Side-chain swaps in a nanobody against a YafQ family toxin

A tyrosine on a helix of the target, flanked by lysines and hydrophobic side chains, is the landmark of this binding site. The target is a YafQ family toxin protein from the Terrabacteria group, possibly a single domain of it, and the binder is a 116-residue nanobody (VHH). Every structure and binding verdict here is computed, not measured.

Target sequence: MLKIRYTPLFKRDYKKILKKHYNPKKFEQVMELLIHRRQSELTRIYKDHALTGKWQGFRELHIEKDWLLIYRIDSNKLTLTLTRTGKHDELL

Starting nanobody: QLQLVESGGGLVQAGGSMRLSCAASGTIDGYTMGWHRQAPGKQRELVAKIILFVPYYDDSVKGRFTISRDNTKNTVYLQMNSLKVEDTAVYYCAARGYSPLAPTYWGQGTQVTVSS

Structure prediction before any mutation:
């Protein structure tokens, strides 16, 4: 099971999402898959994929149509870093 | 199997403060952590929970109680201020994974008694 880290920007992003009354259970479902590394489900259900360019080394998935999560896994330290979350236009 | 041990309970006068601690036997990062309480003759009720870093509270304790977690120490806290006689109960630490079928792990409980 991965240890979880949050960037300061992720904490701000997530609080903003909660104020808009988005369903936190959808985020929790994604968290379960991430911490247990269930990649086939992340790809199939949440369209998880690697980012490139400025975001090389990061991954992105879609919790909902207009709700993204950008994260990174350090496999050597077994650490999941939640980096950004929110609307596509606000993050990319 | 995650084991939880509560501490910090005892006797306190109404209006006083008390801090409960819950030490976990392993990593708590992947769990929703919470505090429940059970008064004599009543059902166990949720007091507070913390999902990731965001706390949630029962209305009866909002503004008086604060839940926090320190994942580096595998510890969860409940700071209880402005205590009332009706807060008297056994307080239980709880941990639940994010799966809908995840079991809840419980501590043994710690008694909090608020005297007037």
């Amino acid at each position: 099971m991965l240890k979880i880290r949050y960037t300061p920007l992720f904490k701000r992003d997530y609080k903003k999402i909660l104020k808009k009354h988005y369903n936190p259970k959808k985020f929790e479902q994604v968290m379960e898959l991430l911490i247990h590394r269930r990649q086939s489900e992340l790809t199939r259900i949440y369209k998880d994929h690697a980012l490139t360019g400025k975001w090389q080394g990061f991954r992105e998935l879609h919790i909902e149509k207009d709700w993204l999560l950008i994260y990174r896994i350090d496999s050597n330290k077994l650490t999941l870093t939640l980096t950004r979350t929110g609307k596509h236009d606000e993050l990319l | 199997q995650l084991q939880l041990v509560e501490s910090g309970g005892g006797l306190v006068q109404a209006g006083g403060s008390m801090r409960l601690s819950c030490a976990a036997s392993g990593t708590i990062d992947g769990y929703t952590m919470g505090w429940h309480r059970q008064a004599p003759g009543k059902q166990r009720e949720l007091v507070a929970k913390i999902i990731l870093f965001v706390p949630y509270y029962d209305d009866s304790v909002k503004g008086r109680f604060t839940i926090s977690r320190d994942n580096t120490k595998n510890t969860v806290y409940l700071q209880m201020n402005s205590l009332k006689v009706e807060d008297t109960a056994v307080y239980y630490c709880a941990a639940r994974g994010y799966s809908p079928l995840a079991p809840t792990y419980w501590g043994q409980g710690t008694q909090v008694t608020v005297s007037s």

Residues are numbered sequentially along each chain, not by an antibody scheme. The landmark is the target's Tyr14, which faces the nanobody's CDR2 loop. CDR1 meets the target's N-terminal stretch, Met1 to Arg5, while CDR3 meets the helix bearing Glu28, Met31 and Glu32. Each step makes one swap in the parent, meaning the best design so far, and is judged against it.

Step 1. Q: Is the F53I variant worth synthesizing if the goal is tighter binding? A: No, it is predicted to bind far worse. In the parent, Phe53 of CDR2 nestles among the target's Tyr6, Phe10, Lys11, Tyr14 and Lys15. With isoleucine there, the nanobody cannot be placed reliably on the target. A pocket lined with aromatic rings and lysine hydrocarbon stems probably suits a flat ring better than a smaller, branched side chain.

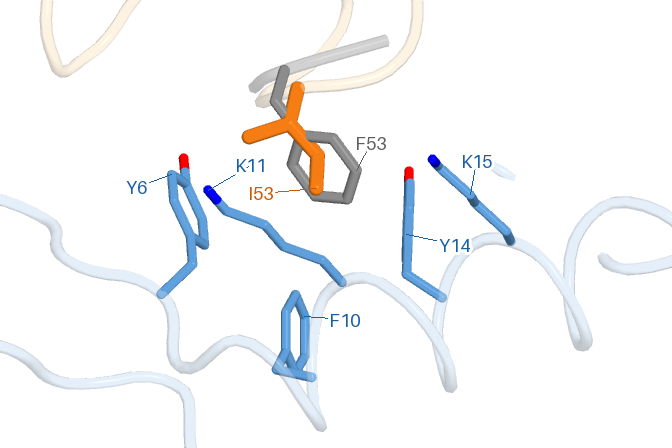
Close-up of F53I, with the old side chain in gray, the new one in orange and the target's Tyr6, Phe10, Lys11, Tyr14 and Lys15 in blue. Each close-up shows one of several predicted models, with close polar atoms joined by dashes; the text goes by what most predictions agree on, which may be fewer bonds.

Step 2. Q: What is the predicted effect of V54I on binding? A: Positive. Val54 in CDR2 rests against the target's Tyr14 and Leu18, and isoleucine keeps both while also reaching Lys15. Elsewhere, binder Leu52 gains the target's Met31, and binder Ser99 loses its backbone hydrogen bond to the target's Glu32. The extra carbon plausibly covers the helix more fully. V54I is carried forward.

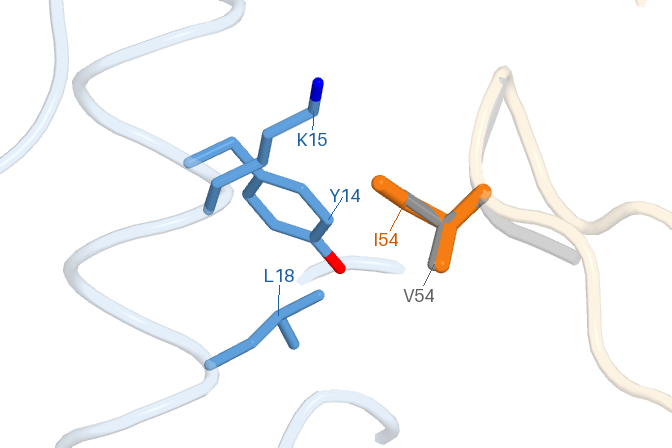
V54I beside the target's Tyr14, Lys15 and Leu18.

Step 3. Q: What does F53R do to the binder's affinity for the target? A: It lowers predicted affinity sharply. The phenyl ring that lies among the target's Tyr6, Phe10 and Tyr14 gives way to a flexible, charged side chain, and no trustworthy binding arrangement emerges. A positive charge is probably unwelcome in a largely nonpolar pocket bordered by Lys11 and Lys15.

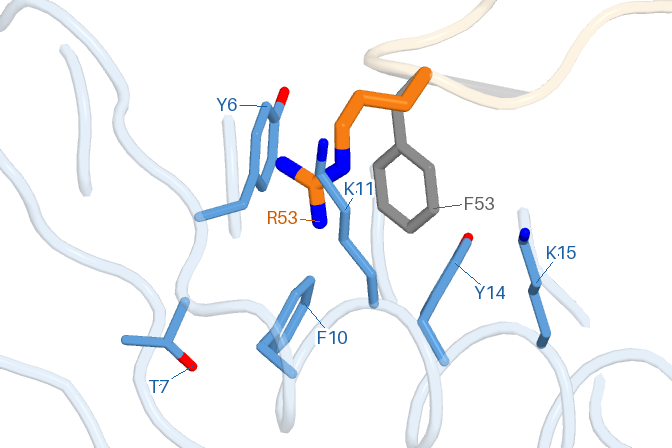
F53R laid onto the earlier design's pose, with the target's Tyr6, Thr7, Phe10, Lys11, Tyr14 and Lys15.

Step 4. Q: How does F53Y compare with the parent? A: It is predicted to underperform by a wide margin. Tyrosine keeps the ring of binder Phe53 and adds only a hydroxyl, yet the modelled complex is too uncertain to yield contacts. The pocket between the target's Tyr6 and Tyr14 may lack either room or a hydrogen-bond partner for that group. Being aromatic does not seem to be enough.

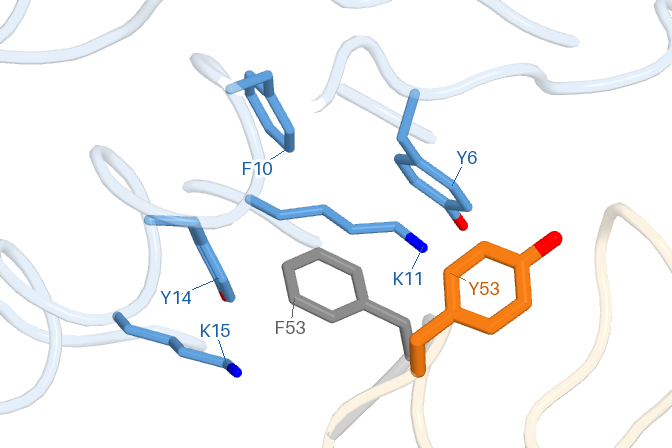
F53Y laid onto the earlier design's pose, among the target's Tyr6, Phe10, Lys11, Tyr14 and Lys15.

Step 5. Q: If D29A is introduced, is binding predicted to drop? A: Yes, steeply. In this parent, Asp29 of CDR1 lies against the target's Lys3 and Ile4 and hydrogen-bonds to the Ile4 backbone. The alanine variant has no dependable placement on the target. A methyl side chain cannot form that bond, so the swap may remove a polar anchor on the target's strand.

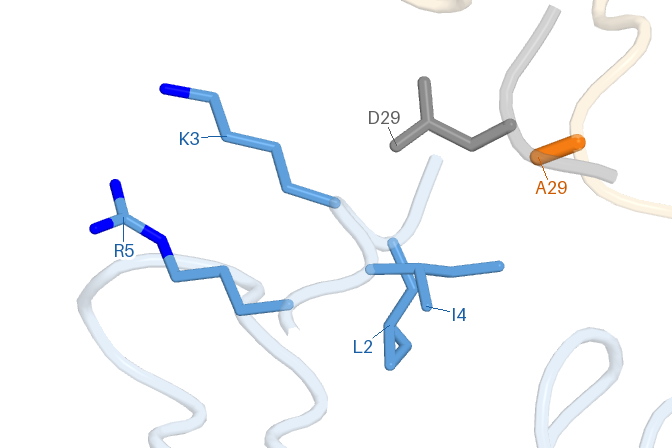
D29A beside the target's Leu2, Lys3, Ile4 and Arg5.

Step 6. Q: Is I51V a gain-of-affinity swap? A: Yes, predicted affinity improves. Ile51 in CDR2 touches the target's Glu28, and valine does the same, so the contacts do not explain the gain. One possibility is that a shorter side chain with the same branching lets the loop settle more comfortably. I51V joins V54I in the parent.

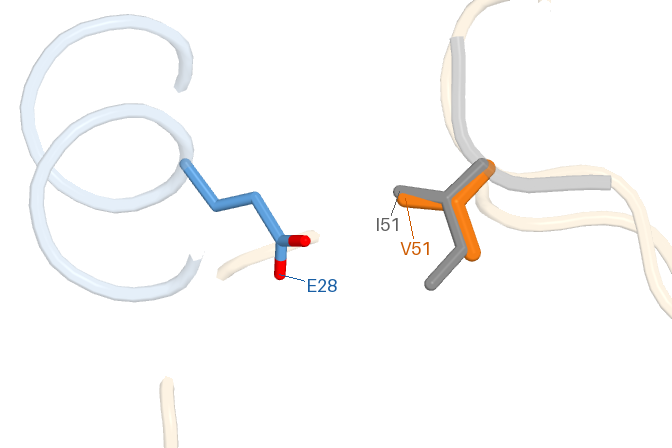
I51V next to the target's Glu28.

Step 7. Q: Is Y98K worth making for tighter binding? A: No, it is expected to bind much worse. Tyr98 in CDR3 leans on the target's Glu28 in this parent, whereas lysine meets Glu32 instead. Binder Leu52 also loses the target's Met31, and binder Ser99 loses Glu32. Lysine looks a natural partner for these glutamates, but no salt bridge appears, and a ring's broad surface probably serves this helix better.

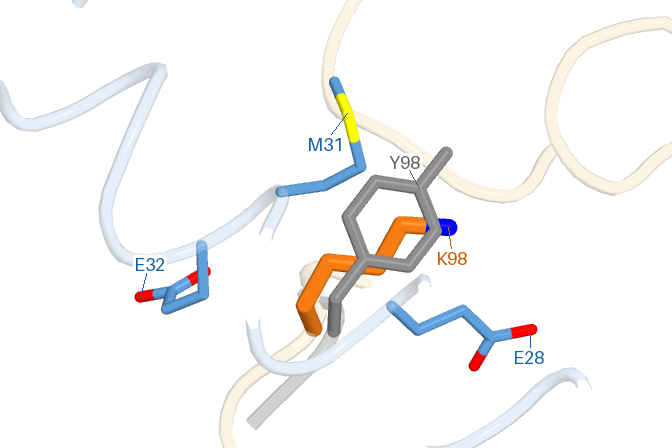
Y98K with the target's Glu28, Met31 and Glu32.

Step 8. Q: What is the modelled effect of Y31F on binding? A: Neutral. Tyr31 in CDR1 only grazes the target's Met1 here, and phenylalanine makes the same faint contact. The hydroxyl therefore seems to contribute little. The parent keeps its tyrosine.

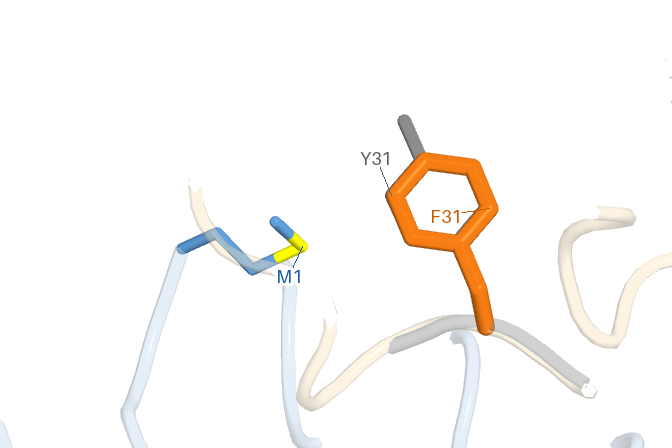
Y31F near the target's Met1.

Step 9. Q: What does Y98F do to affinity for the target? A: It raises the predicted affinity. Binder Phe98 keeps the tyrosine's contact with the target's Glu28 and adds Met31, although binder Ser99 no longer touches the target's Glu32. Without its hydroxyl, the ring may sit more easily against the nonpolar methionine. Y98F is carried forward alongside I51V+V54I.

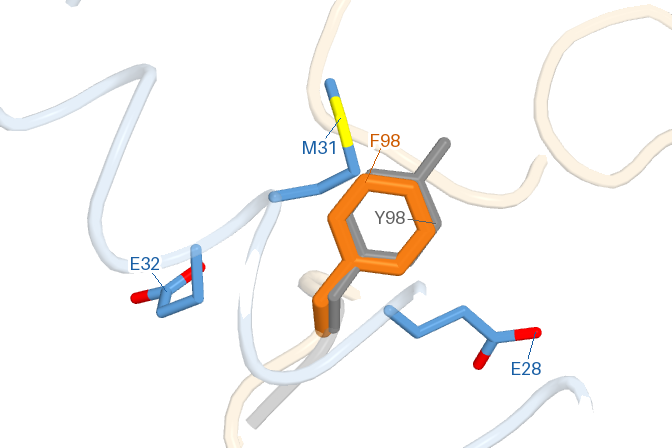
Y98F with the target's Glu28, Met31 and Glu32.

Step 10. Q: How does T27V fare against the parent? A: It is predicted to match it. Thr27 in CDR1 rests on the target's Met1, while valine only brushes Met1 and Lys3. The two side chains are similar in shape, and trading a hydroxyl for a methyl appears to matter little at this edge of the interface. The parent retains Thr27.

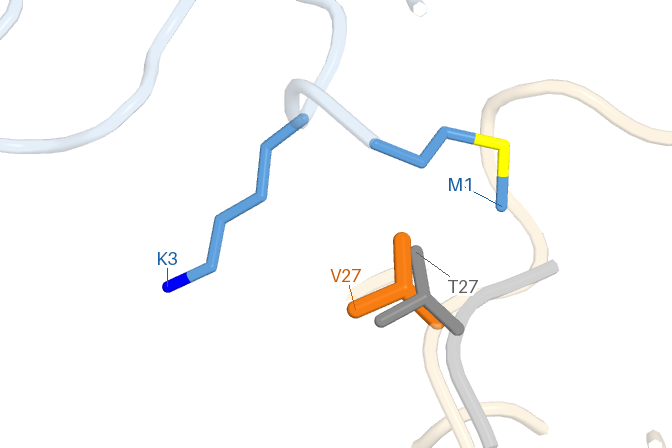
T27V near the target's Met1 and Lys3.

Step 11. Q: Assuming I54Q is introduced, is binding predicted to drop? A: Yes, it is predicted to drop. Binder Ile54 spans the target's Tyr14, Lys15 and Leu18, but glutamine holds on to Leu18 alone. A flexible side chain ending in a polar amide is probably a poorer cover for this patch than compact, hydrophobic isoleucine.

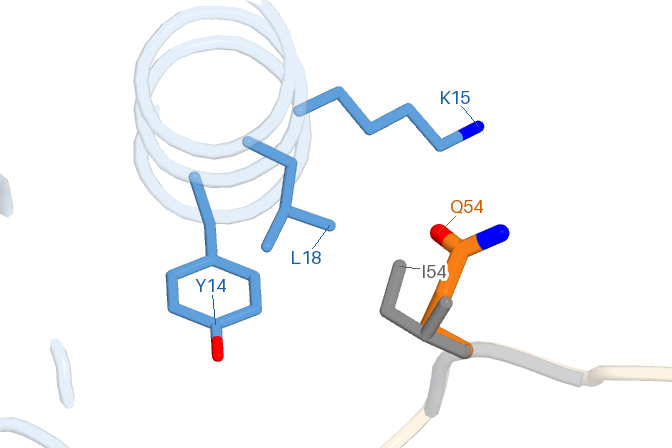
I54Q beside the target's Tyr14, Lys15 and Leu18.

Step 12. Q: Is D29S a gain-of-affinity swap? A: No, computed affinity is about unchanged. In the current parent, Asp29 touches the target's Lys3 and Ile4, hydrogen-bonds to the Ile4 backbone and forms a salt bridge with Arg5. Serine keeps only the Ile4 contact and hydrogen bond, while binder Thr27 picks up Lys3. This suggests that the bond to the backbone matters more than the charge. Asp29 stays in the parent.

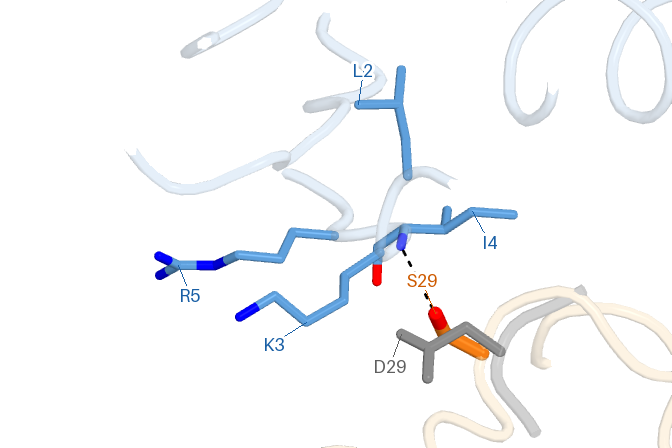
D29S alongside the target's Leu2, Lys3, Ile4 and Arg5.

Step 13. Q: Would I54W be worth synthesizing for tighter binding? A: No, its predicted binding is far weaker. Tryptophan reaches the target's Tyr14, Lys15 and Leu18 just as isoleucine does, and binder Phe98 gains Ile35. However, the binder's Asp29, Leu52 and Phe53 lose their packing against the target's Ile4, Tyr14 and Lys15, respectively. The bulky indole seems to fit only by displacing other parts of the binder.

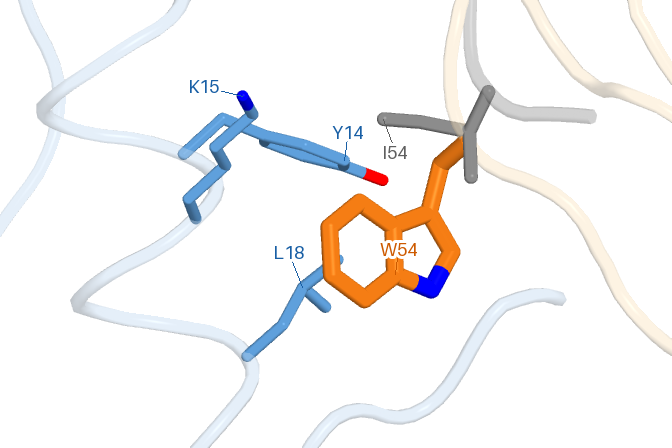
I54W against the target's Tyr14, Lys15 and Leu18.

Step 14. Q: What is the expected effect of T104I on binding? A: Neutral. Neither threonine nor isoleucine at this CDR3 position makes lasting contact with the target. Added hydrophobic surface presumably earns nothing when it has no partner to lie against. The parent is unchanged.

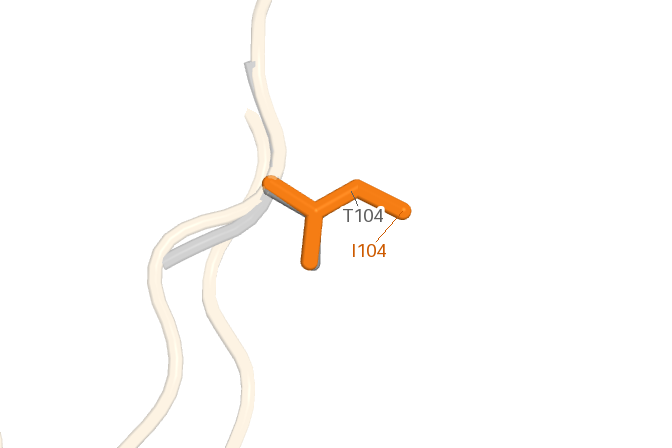
T104I, with no target residue close enough to be drawn.

Step 15. Q: What does Y31W do to the binder's affinity? A: It lowers modelled affinity greatly. Binder Tyr31 lies against the target's Met1 in this parent, but tryptophan finds no stable partner. Binder Val51 loses the target's Glu28, and binder Arg96 comes close to the target's Lys25, putting like charges together. Although binder Phe98 gains the target's Ile4 and Glu32, these scattered changes suggest that the larger ring shifts the nanobody into a poorer fit.

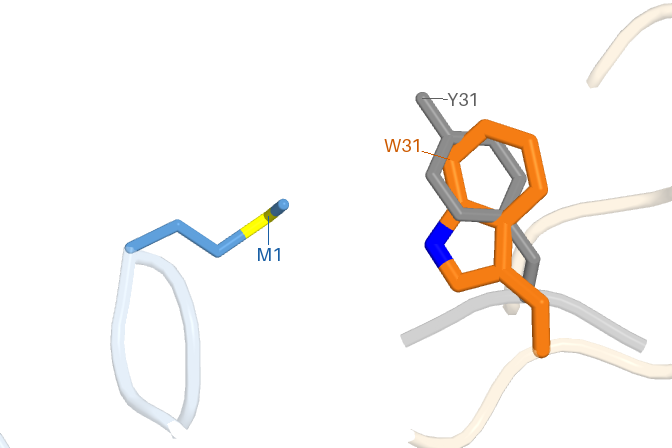
Y31W with the target's Met1.

Step 16. Q: How does V51L measure up to the parent? A: It is predicted to fall far short. Leucine still touches the target's Glu28, but binder Leu52 loses the target's Tyr14, and binder Phe53 and Ile54 both lose Lys15. New contacts form from Leu52 to the target's Ile4, and from binder Phe98 to Glu32 and Ile35. Leucine is larger than valine and branches farther out, which may lever CDR2 away from the Tyr14 helix.

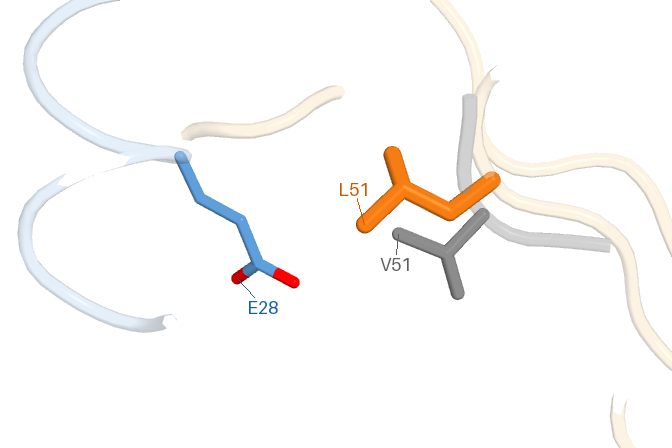
V51L next to the target's Glu28.

Step 17. Q: With Y31I introduced, is binding predicted to drop? A: Yes, a drop is predicted. Isoleucine fails to maintain the tyrosine's contact with the target's Met1, and binder Leu52 loses the target's Tyr14. Since phenylalanine is tolerated and tryptophan is not, this binder position seems to prefer a single aromatic ring.

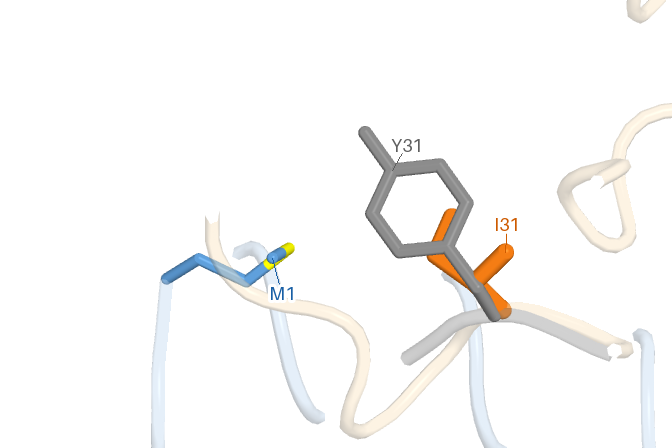
Y31I with the target's Met1.

Step 18. Q: Does D29T count as a gain-of-affinity swap? A: No, it reduces predicted affinity. Threonine still touches the target's Ile4, but it loses the aspartate's hydrogen bond to that backbone, along with the Lys3 contact and the Arg5 salt bridge. Serine manages the hydrogen bond with the same hydroxyl group, so threonine's extra methyl may hinder the necessary orientation.

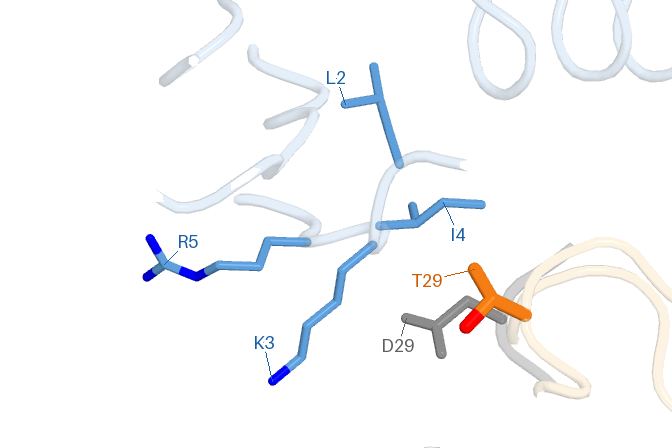
D29T alongside the target's Leu2, Lys3, Ile4 and Arg5.

Step 19. Q: In the parent carrying I51V+V54I+Y98F, is D29A worth synthesizing for tighter binding? A: No, it is predicted to bind far worse, as in step 5. This time the complex can be modelled, and alanine retains only a contact with the target's Ile4. The backbone hydrogen bond, Lys3 contact and Arg5 salt bridge all disappear. Because serine gives up the latter two without clear cost, the missing hydrogen bond is the likeliest cause, though the contacts do not explain why alanine fares worse than threonine.

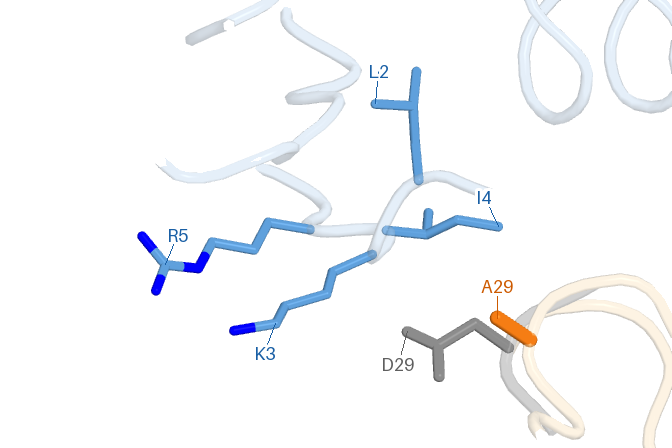
D29A with the target's Leu2, Lys3, Ile4 and Arg5.

The best design of the series is I51V+V54I+Y98F. It is predicted to bind far better than the starting nanobody, and its interface is modelled with confidence.

Final nanobody: QLQLVESGGGLVQAGGSMRLSCAASGTIDGYTMGWHRQAPGKQRELVAKIVLFIPYYDDSVKGRFTISRDNTKNTVYLQMNSLKVEDTAVYYCAARGFSPLAPTYWGQGTQVTVSS

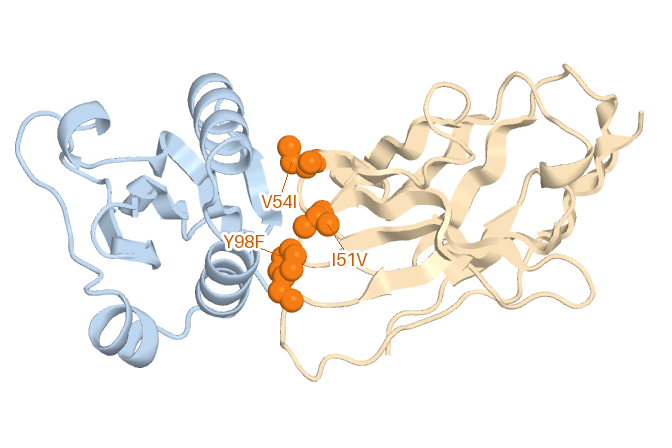
The whole final complex, with the target in pale blue, the binder in pale orange and the side chains that differ from the start as orange spheres.

Against this target, the predictions favor a hydrophobic CDR2 with closely matched side-chain sizes. Binder Phe53 fills the pocket formed by the target's Tyr6, Phe10, Lys11, Tyr14 and Lys15, where isoleucine, arginine and even tyrosine do much worse. Binder position 54 does best with isoleucine, which appears to reach farther than valine without the polarity of glutamine or the bulk of tryptophan. Position 51 prefers valine to isoleucine and, especially, to leucine. Binder Leu52 bridges the target's Tyr6, Tyr14, Phe27 and Met31, although no swap tests it.

On either side of that core, the predictions favor a polar anchor and plain aromatic rings. Binder position 29 needs a side chain that can hydrogen-bond to the backbone of the target's Ile4, and aspartate or serine serves where threonine and alanine do not. Binder position 31 suits tyrosine or phenylalanine beside the target's Met1, and position 98 suits phenylalanine against the target's Glu28 and Met31. Binder positions 27 and 104 are indifferent to the swaps tried. The changes to avoid are a positive charge in place of the rings at 53 and 98, loss of the hydrogen bond at 29, and extra bulk at 31, 51 or 54.